Engineer: The target is a PRC-barrel domain-containing protein from Rubrobacteraceae: MEEANDRSDNPYTQLEGYSLTDASGEDVGEIEDTVYDAPSDVLKYVVVRGRAIPADQIRVDAEDQRVSVPYDAMTIESAPRIEETSGDFDDTVREHYDDYG

The starting design is a 78-residue minibinder: SPSDLMIIDRLYLFRRRGGRYGFIAVFRAGEVEVIRIPASDTARESIRRVTLALIERANPRIRRWLERFMRREGLKRR

This is the structural model for those sequences.
Amino acid sequence: MEEANDRSDNPYTQLEGYSLTDASGEDVGEIEDTVYDAPSDVLKYVVVRGRAIPADQIRVDAEDQRVSVPYDAMTIESAPRIEETSGDFDDTVREHYDDYG
Amino acid sequence: SPSDLMIIDRLYLFRRRGGRYGFIAVFRAGEVEVIRIPASDTARESIRRVTLALIERANPRIRRWLERFMRREGLKRR
């Protein structure tokens, strides 16, 4: 465990506008939203082109304002859209990325 | 009963470019409400009103978080 502050101690890390790159380094787009679990202040998702991407595996480069994820662009582009949210949204996103992970 | 189904069991806070806030409320019945607050001169008042309305329907854990959120954001209950 790191003793210095990291982004997990700052629930409002401002990633909106960062570019997001997929597992191969391809630019997928900019982060338009960040989504936090309210009771815990944990960052749950980032949103690119309306698609929810789990935030637990992201790597942040604040100097270059870039985020990388271990999913390919095809997986992201077929992921659940945030606007089509239902009560089982978390399960739906988890199943989607587990299928491709 | 029906009043139990209108309890909010999960809450997400989303942030948008420009520092705007929104909420995704998931009700016990499974319904989802997405609340987007546009940037404006009245954005803080809108966030306050939405937050107070959510407190009225939230389970105890989410209610406590919403109260902390209001303090963190400098929102008065009036």

Where do they meet?

Analyst: The binder's first strand pairs with the target's backbone from Glu32 to Ala38. Binder arginines reach the target's acidic Glu16, Glu30, Asp33 and Asp90, while the binder's third helix lies over target Pro39 and Asp41. Every structure and binding effect described here is computed, not measured.

Engineer: Call the best design so far the template. What happens with histidine in place of binder Tyr12 and threonine in place of Trp65?

Analyst: Predicted binding is far weaker. In the template, Tyr12 on the first strand rests against target Val35, Tyr36 and Asp37 and hydrogen-bonds to Asp90. Trp65, on the third helix, covers target Ala38, Pro39 and Asp41, with hydrogen bonds to Ala38 and Asp41. The mutant cannot be placed reliably on the target. Losing aromatic surface is a plausible cause, but neither mutation can be blamed alone.

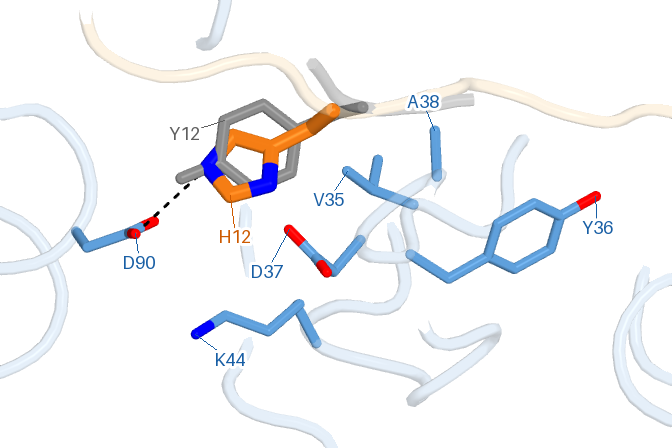
Histidine in place of binder Tyr12, with the old side chain gray, the new one orange and target residues, including Val35, Tyr36 and Asp90, blue. The close-ups each come from a single predicted structure, whose polar contacts are dashed; the discussion ignores those that don't recur across predictions.

Engineer: And lysine in place of Arg61?

Analyst: Predicted binding is about the same. Either side chain leans on target Pro39 from the third helix, suggesting that a long, flexible stem suffices. Binder Arg68 gains a hydrogen bond to the target's backbone, while Trp65 loses its own.

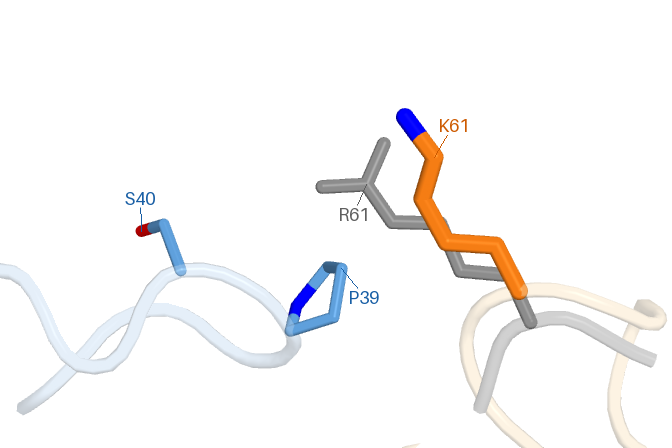
Lysine in place of binder Arg61, beside target Pro39 and Ser40.

Engineer: What about tyrosine in place of Arg15?

Analyst: That mutant is a poorer predicted binder. This first-strand position keeps its backbone bond to target Thr34 and its contact with Tyr36, but loses the salt bridge to Glu16 and contact with the target's Tyr12. Those losses may matter in this particular template.

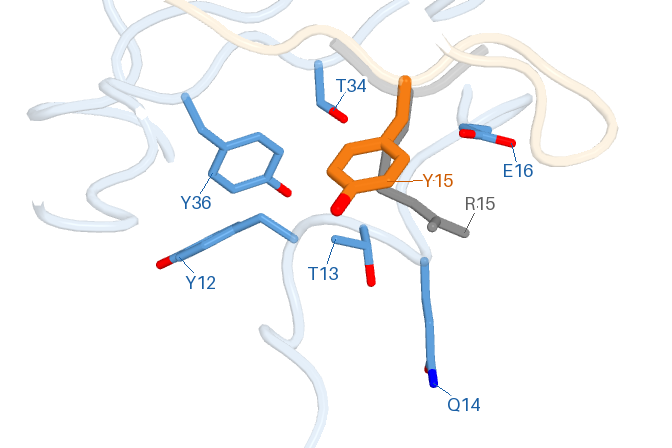
Tyrosine in place of binder Arg15, with target Tyr12, Glu16, Thr34 and Tyr36.

Engineer: Serine in place of Arg16?

Analyst: Predicted binding is stronger, and this mutant becomes the template. On the first strand, a salt bridge to target Asp33 gives way to a hydrogen bond. A short hydroxyl side chain may satisfy that carboxylate without the cost of immobilizing arginine. Next door, binder Arg15 trades packing against target Tyr12 for packing against Glu16.

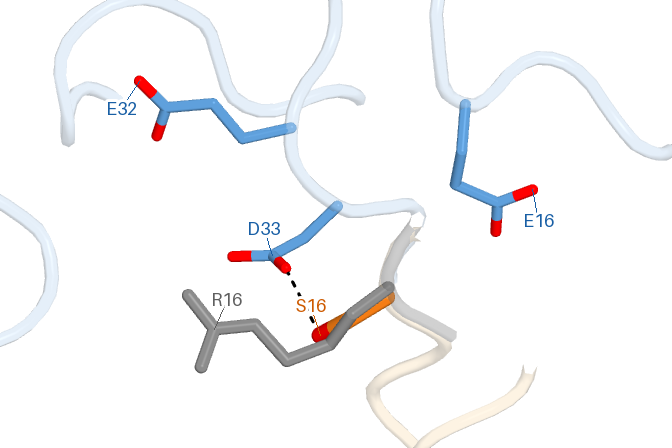
Serine in place of binder Arg16, near target Glu32 and Asp33.

Engineer: How about leucine in place of Ile47, together with lysine in place of Arg72?

Analyst: The pair makes a better predicted binder, so both mutations are carried forward. Position 47, on the second helix, has no lasting target contact before or after. On the third helix, Arg72 touches target Pro11, hydrogen-bonds to target Tyr12 and forms a salt bridge with Asp41, whereas lysine only grazes Pro11 and Asp41. These contacts don't explain the gain, and neither mutation can take the credit alone.

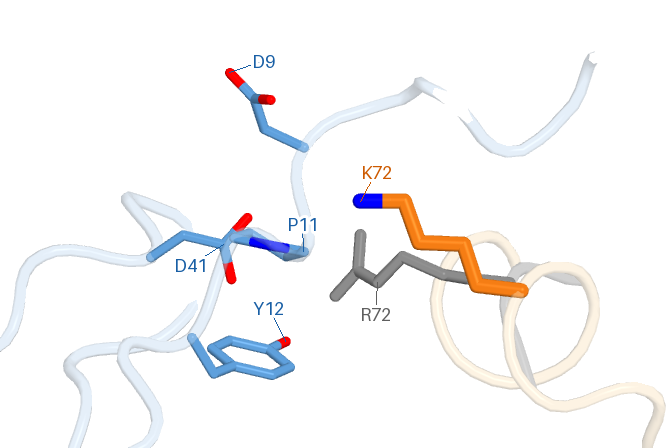
Lysine in place of binder Arg72, with target Pro11, Tyr12 and Asp41.

Engineer: What does arginine in place of Gly30 do?

Analyst: It makes predicted binding much weaker. Glycine, on the third strand, just brushes target Gly87, and arginine merely skims Gly87 and Asp88. Elsewhere, binder Leu13 loses packing against target Tyr12, and binder Arg15 against target Glu16. Glycine may permit a backbone shape that arginine disturbs.

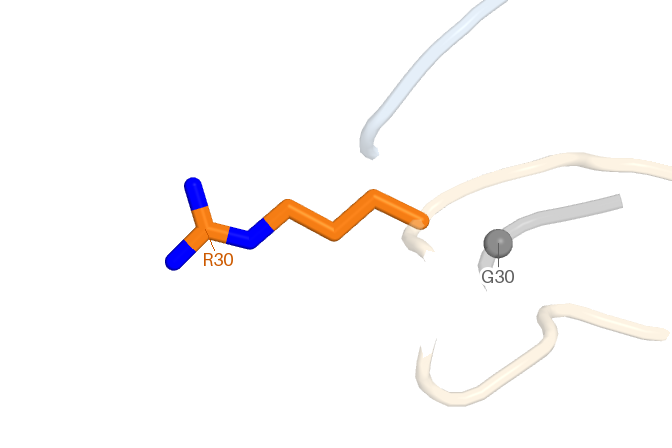
Arginine in place of binder Gly30, with no target residue near enough to be drawn.

Engineer: And lysine in place of Arg15?

Analyst: There is little change in predicted binding, so the template keeps arginine. Lysine retains the backbone pairing with target Thr34 and adds a salt bridge to Glu16, plus hydrogen bonds to Gln14 and the Thr13 backbone. Extra polar contacts here seem to bring no net benefit.

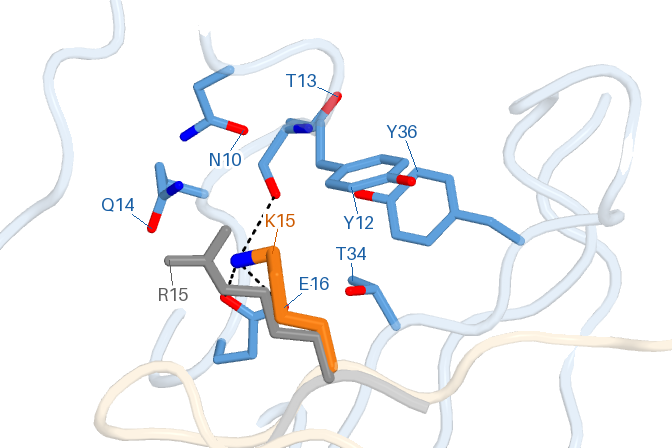
Lysine in place of binder Arg15, among target Thr13, Gln14, Glu16 and Thr34.

Engineer: Proline in place of Arg17?

Analyst: Predicted binding is weaker. Arg17, on the first strand, lies against target Glu16 and Gly17, forms a salt bridge with Glu30 and pairs with the Glu32 backbone. Proline keeps only the Glu16 contact. It has neither a charge nor a backbone amide hydrogen and fits strands poorly, which probably outweighs the salt bridge that binder Arg15 gains with target Glu16.

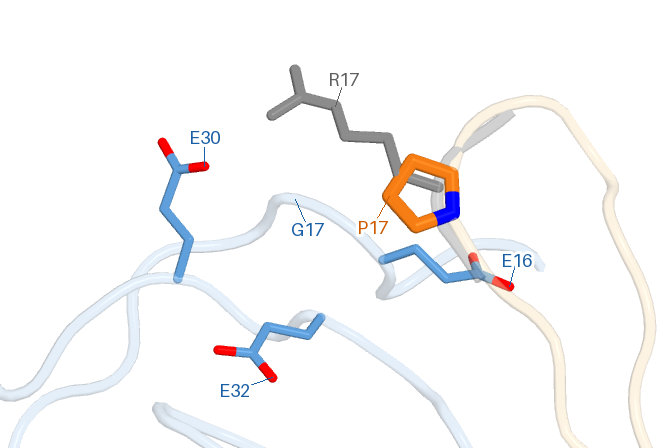
Proline in place of binder Arg17, with target Glu16, Gly17, Glu30 and Glu32.

Engineer: What about tryptophan in place of Leu13 with tyrosine in place of Val26?

Analyst: This is a far poorer predicted binder. Leu13, on the first strand, pairs with the backbone of target Tyr36 and nestles against the target's Tyr12. Val26, on the second strand, hardly reaches target Gly87. No dependable arrangement of the complex emerges for the mutant. The larger rings may crowd the interface or the binder's own fold, though their effects can't be separated.

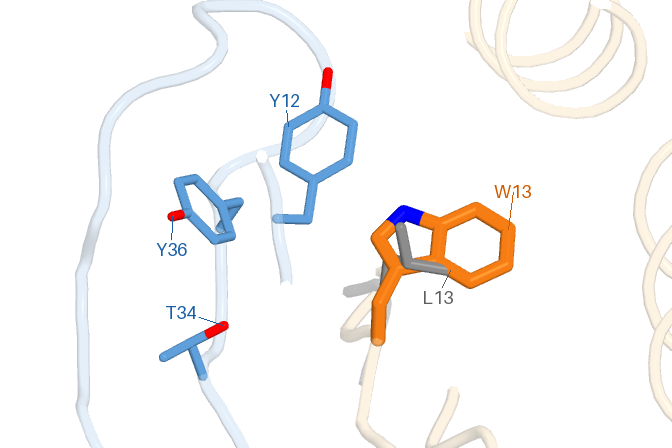
Tryptophan in place of binder Leu13, near target Tyr12, Thr34 and Tyr36.

Engineer: Arginine in place of Val34?

Analyst: Predicted binding stays roughly level. Valine, on the third strand, lightly touches target Glu83 and Thr85, while arginine hydrogen-bonds to the Thr85 backbone. Binder Arg15 and Ile62 gain contacts too, but binder Tyr12 loses those with target Asp37 and Asp90, and binder Ile24 parts from target Ile82. Gains and losses may cancel.

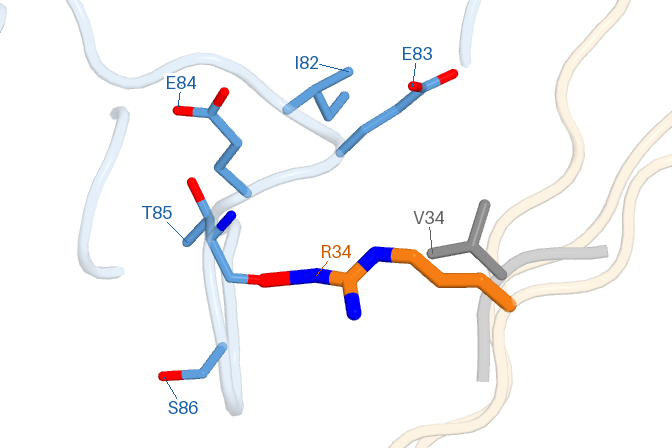
Arginine in place of binder Val34, along the target loop from Ile82 to Ser86.

Engineer: How does isoleucine in place of Phe14 fare?

Analyst: It gives stronger predicted binding and joins the template. From the first strand, phenylalanine touches target Asp33, Val35 and Ile82, while isoleucine touches only Asp33, so contacts alone don't account for the result. Beta-branched side chains favor strands, and isoleucine may steady this one while fitting the space more easily than a ring.

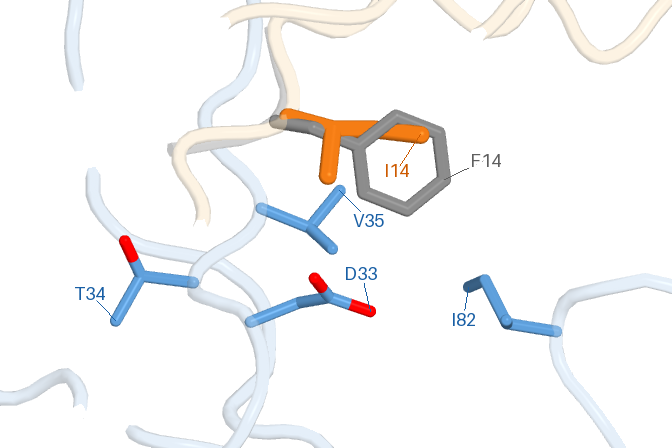
Isoleucine in place of binder Phe14, with target Asp33, Val35 and Ile82.

Engineer: Methionine in place of Arg15?

Analyst: Predicted binding is essentially unchanged. Methionine lies against target Asn10 and Tyr36 instead of Glu16, and the backbone bond to Thr34 persists. This template apparently needs no positive charge there.

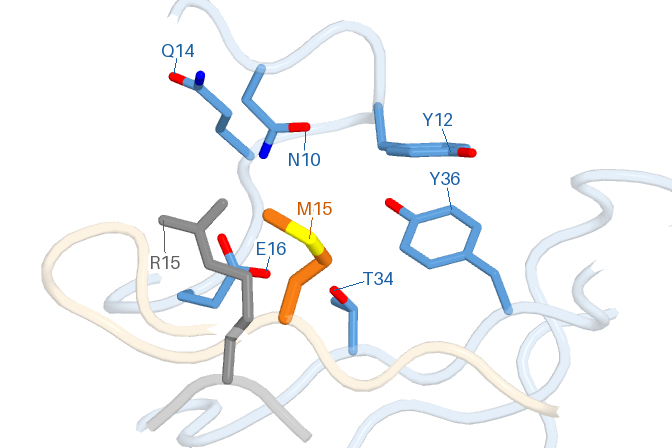
Methionine in place of binder Arg15, among target Asn10, Glu16, Thr34 and Tyr36.

Engineer: And valine in place of Arg68?

Analyst: The mutant is a comparable predicted binder. Arg68, on the third helix, makes only glancing contact with target Pro39, and valine has no persistent contact, so there is probably little to lose.

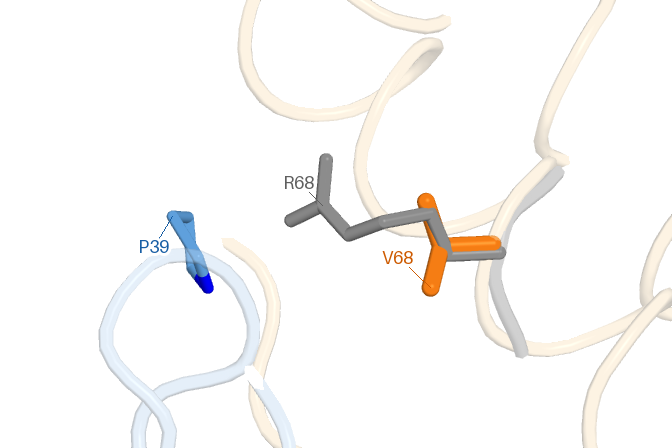
Valine in place of binder Arg68, with target Pro39.

Engineer: What does tyrosine in place of Arg15 do on the current template?

Analyst: Here it leaves predicted binding about the same. Tyrosine keeps the contact with target Glu16 and the pairing with Thr34, and adds a hydrogen bond to Asn10. In this template, arginine has no salt bridge or contact with target Tyr12 to give up, which may be why the mutation costs less than in the starting design.

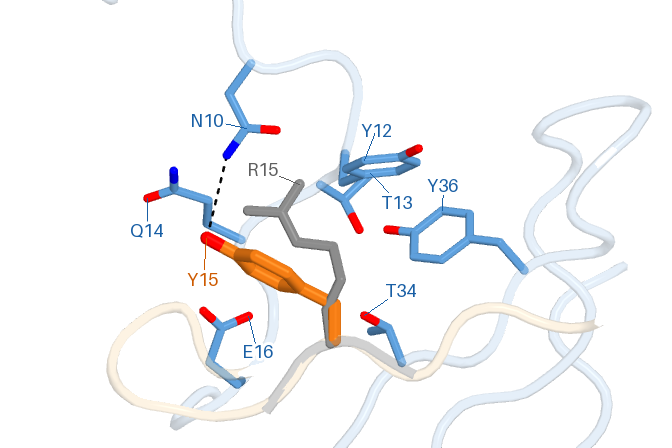
Tyrosine in place of binder Arg15, near target Asn10, Glu16 and Thr34.

Engineer: Arginine in place of binder Tyr12, plus tyrosine in place of Arg61?

Analyst: Predicted binding becomes far weaker. The binder shifts on the target, and neither new residue holds a stable contact. Gone are Tyr12's contacts with target Val35, Tyr36 and Asp90, and Arg61's with target Pro39. Both mutants that replace binder Tyr12 fare very badly, which suggests it matters, but each carries another mutation.

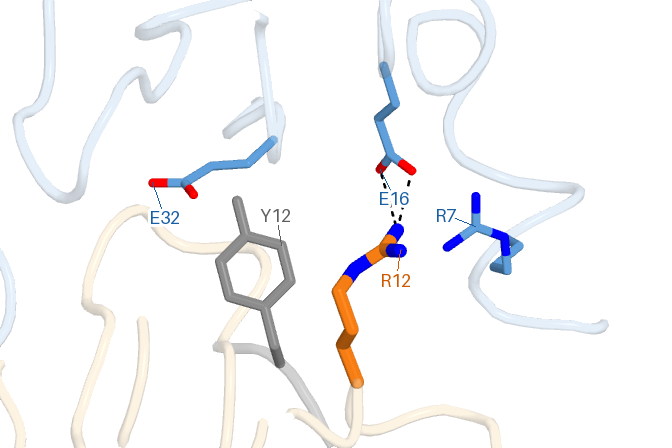
Arginine in place of binder Tyr12, with the old binder overlaid on the new pose, and target Arg7, Glu16 and Glu32.

Engineer: And tyrosine in place of Ile14?

Analyst: The result is a much poorer predicted binder. Isoleucine touches only target Asp33, while tyrosine also reaches Val35 and Ile82, as phenylalanine does. Both aromatic residues rank below isoleucine despite touching more of the target. A ring may strain the strand pairing, and tyrosine's hydroxyl may be costly to bury.

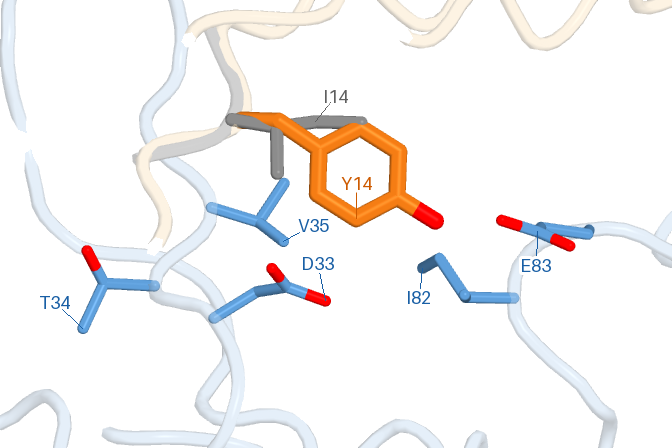
Tyrosine in place of binder Ile14, with target Asp33, Val35 and Ile82.

Engineer: Which variant ranks highest overall?

Analyst: The one carrying Ile14, Ser16, Leu47 and Lys72: SPSDLMIIDRLYLIRSRGGRYGFIAVFRAGEVEVIRIPASDTARESLRRVTLALIERANPRIRRWLERFMRKEGLKRR

Its predicted binding is far stronger than the starting design's, and its interface is modelled with confidence.

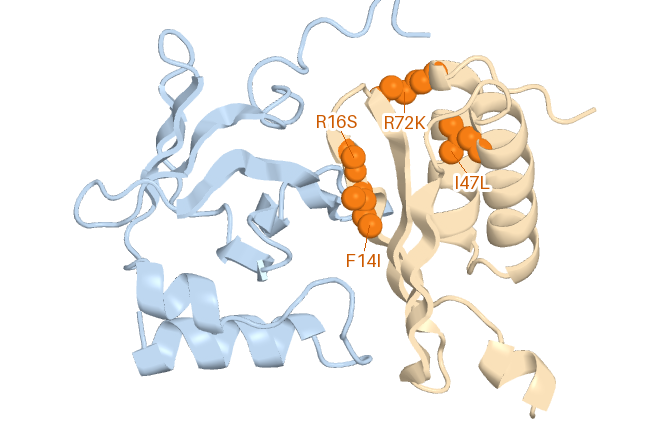
The whole final complex, with the target pale blue, the binder pale orange and side chains that differ from the start as orange spheres.

Engineer: So what does this target want from a binder?

Analyst: The predictions favor a strand whose backbone, at binder positions 11, 13 and 15, pairs with target Ala38, Tyr36 and Thr34. Along it, they favor isoleucine over an aromatic ring at 14 and a small hydrogen-bonding serine at 16, facing target Asp33. Binder Arg10, Arg17 and Arg36 supply positive charge for the surrounding acids.

The best model also keeps the binder's aromatic Tyr12 against target Val35 and Tyr36, and Trp65 over target Ala38 and Pro39, although neither is tested alone. Binder positions 34, 61 and 68 tolerate the single mutations tried, as does 15 in the later templates.

The predictions argue against proline at 17, arginine in place of Gly30, and bulky rings at 13 and 26 together. They favor side chains that suit the paired strand over ones that simply add contacts.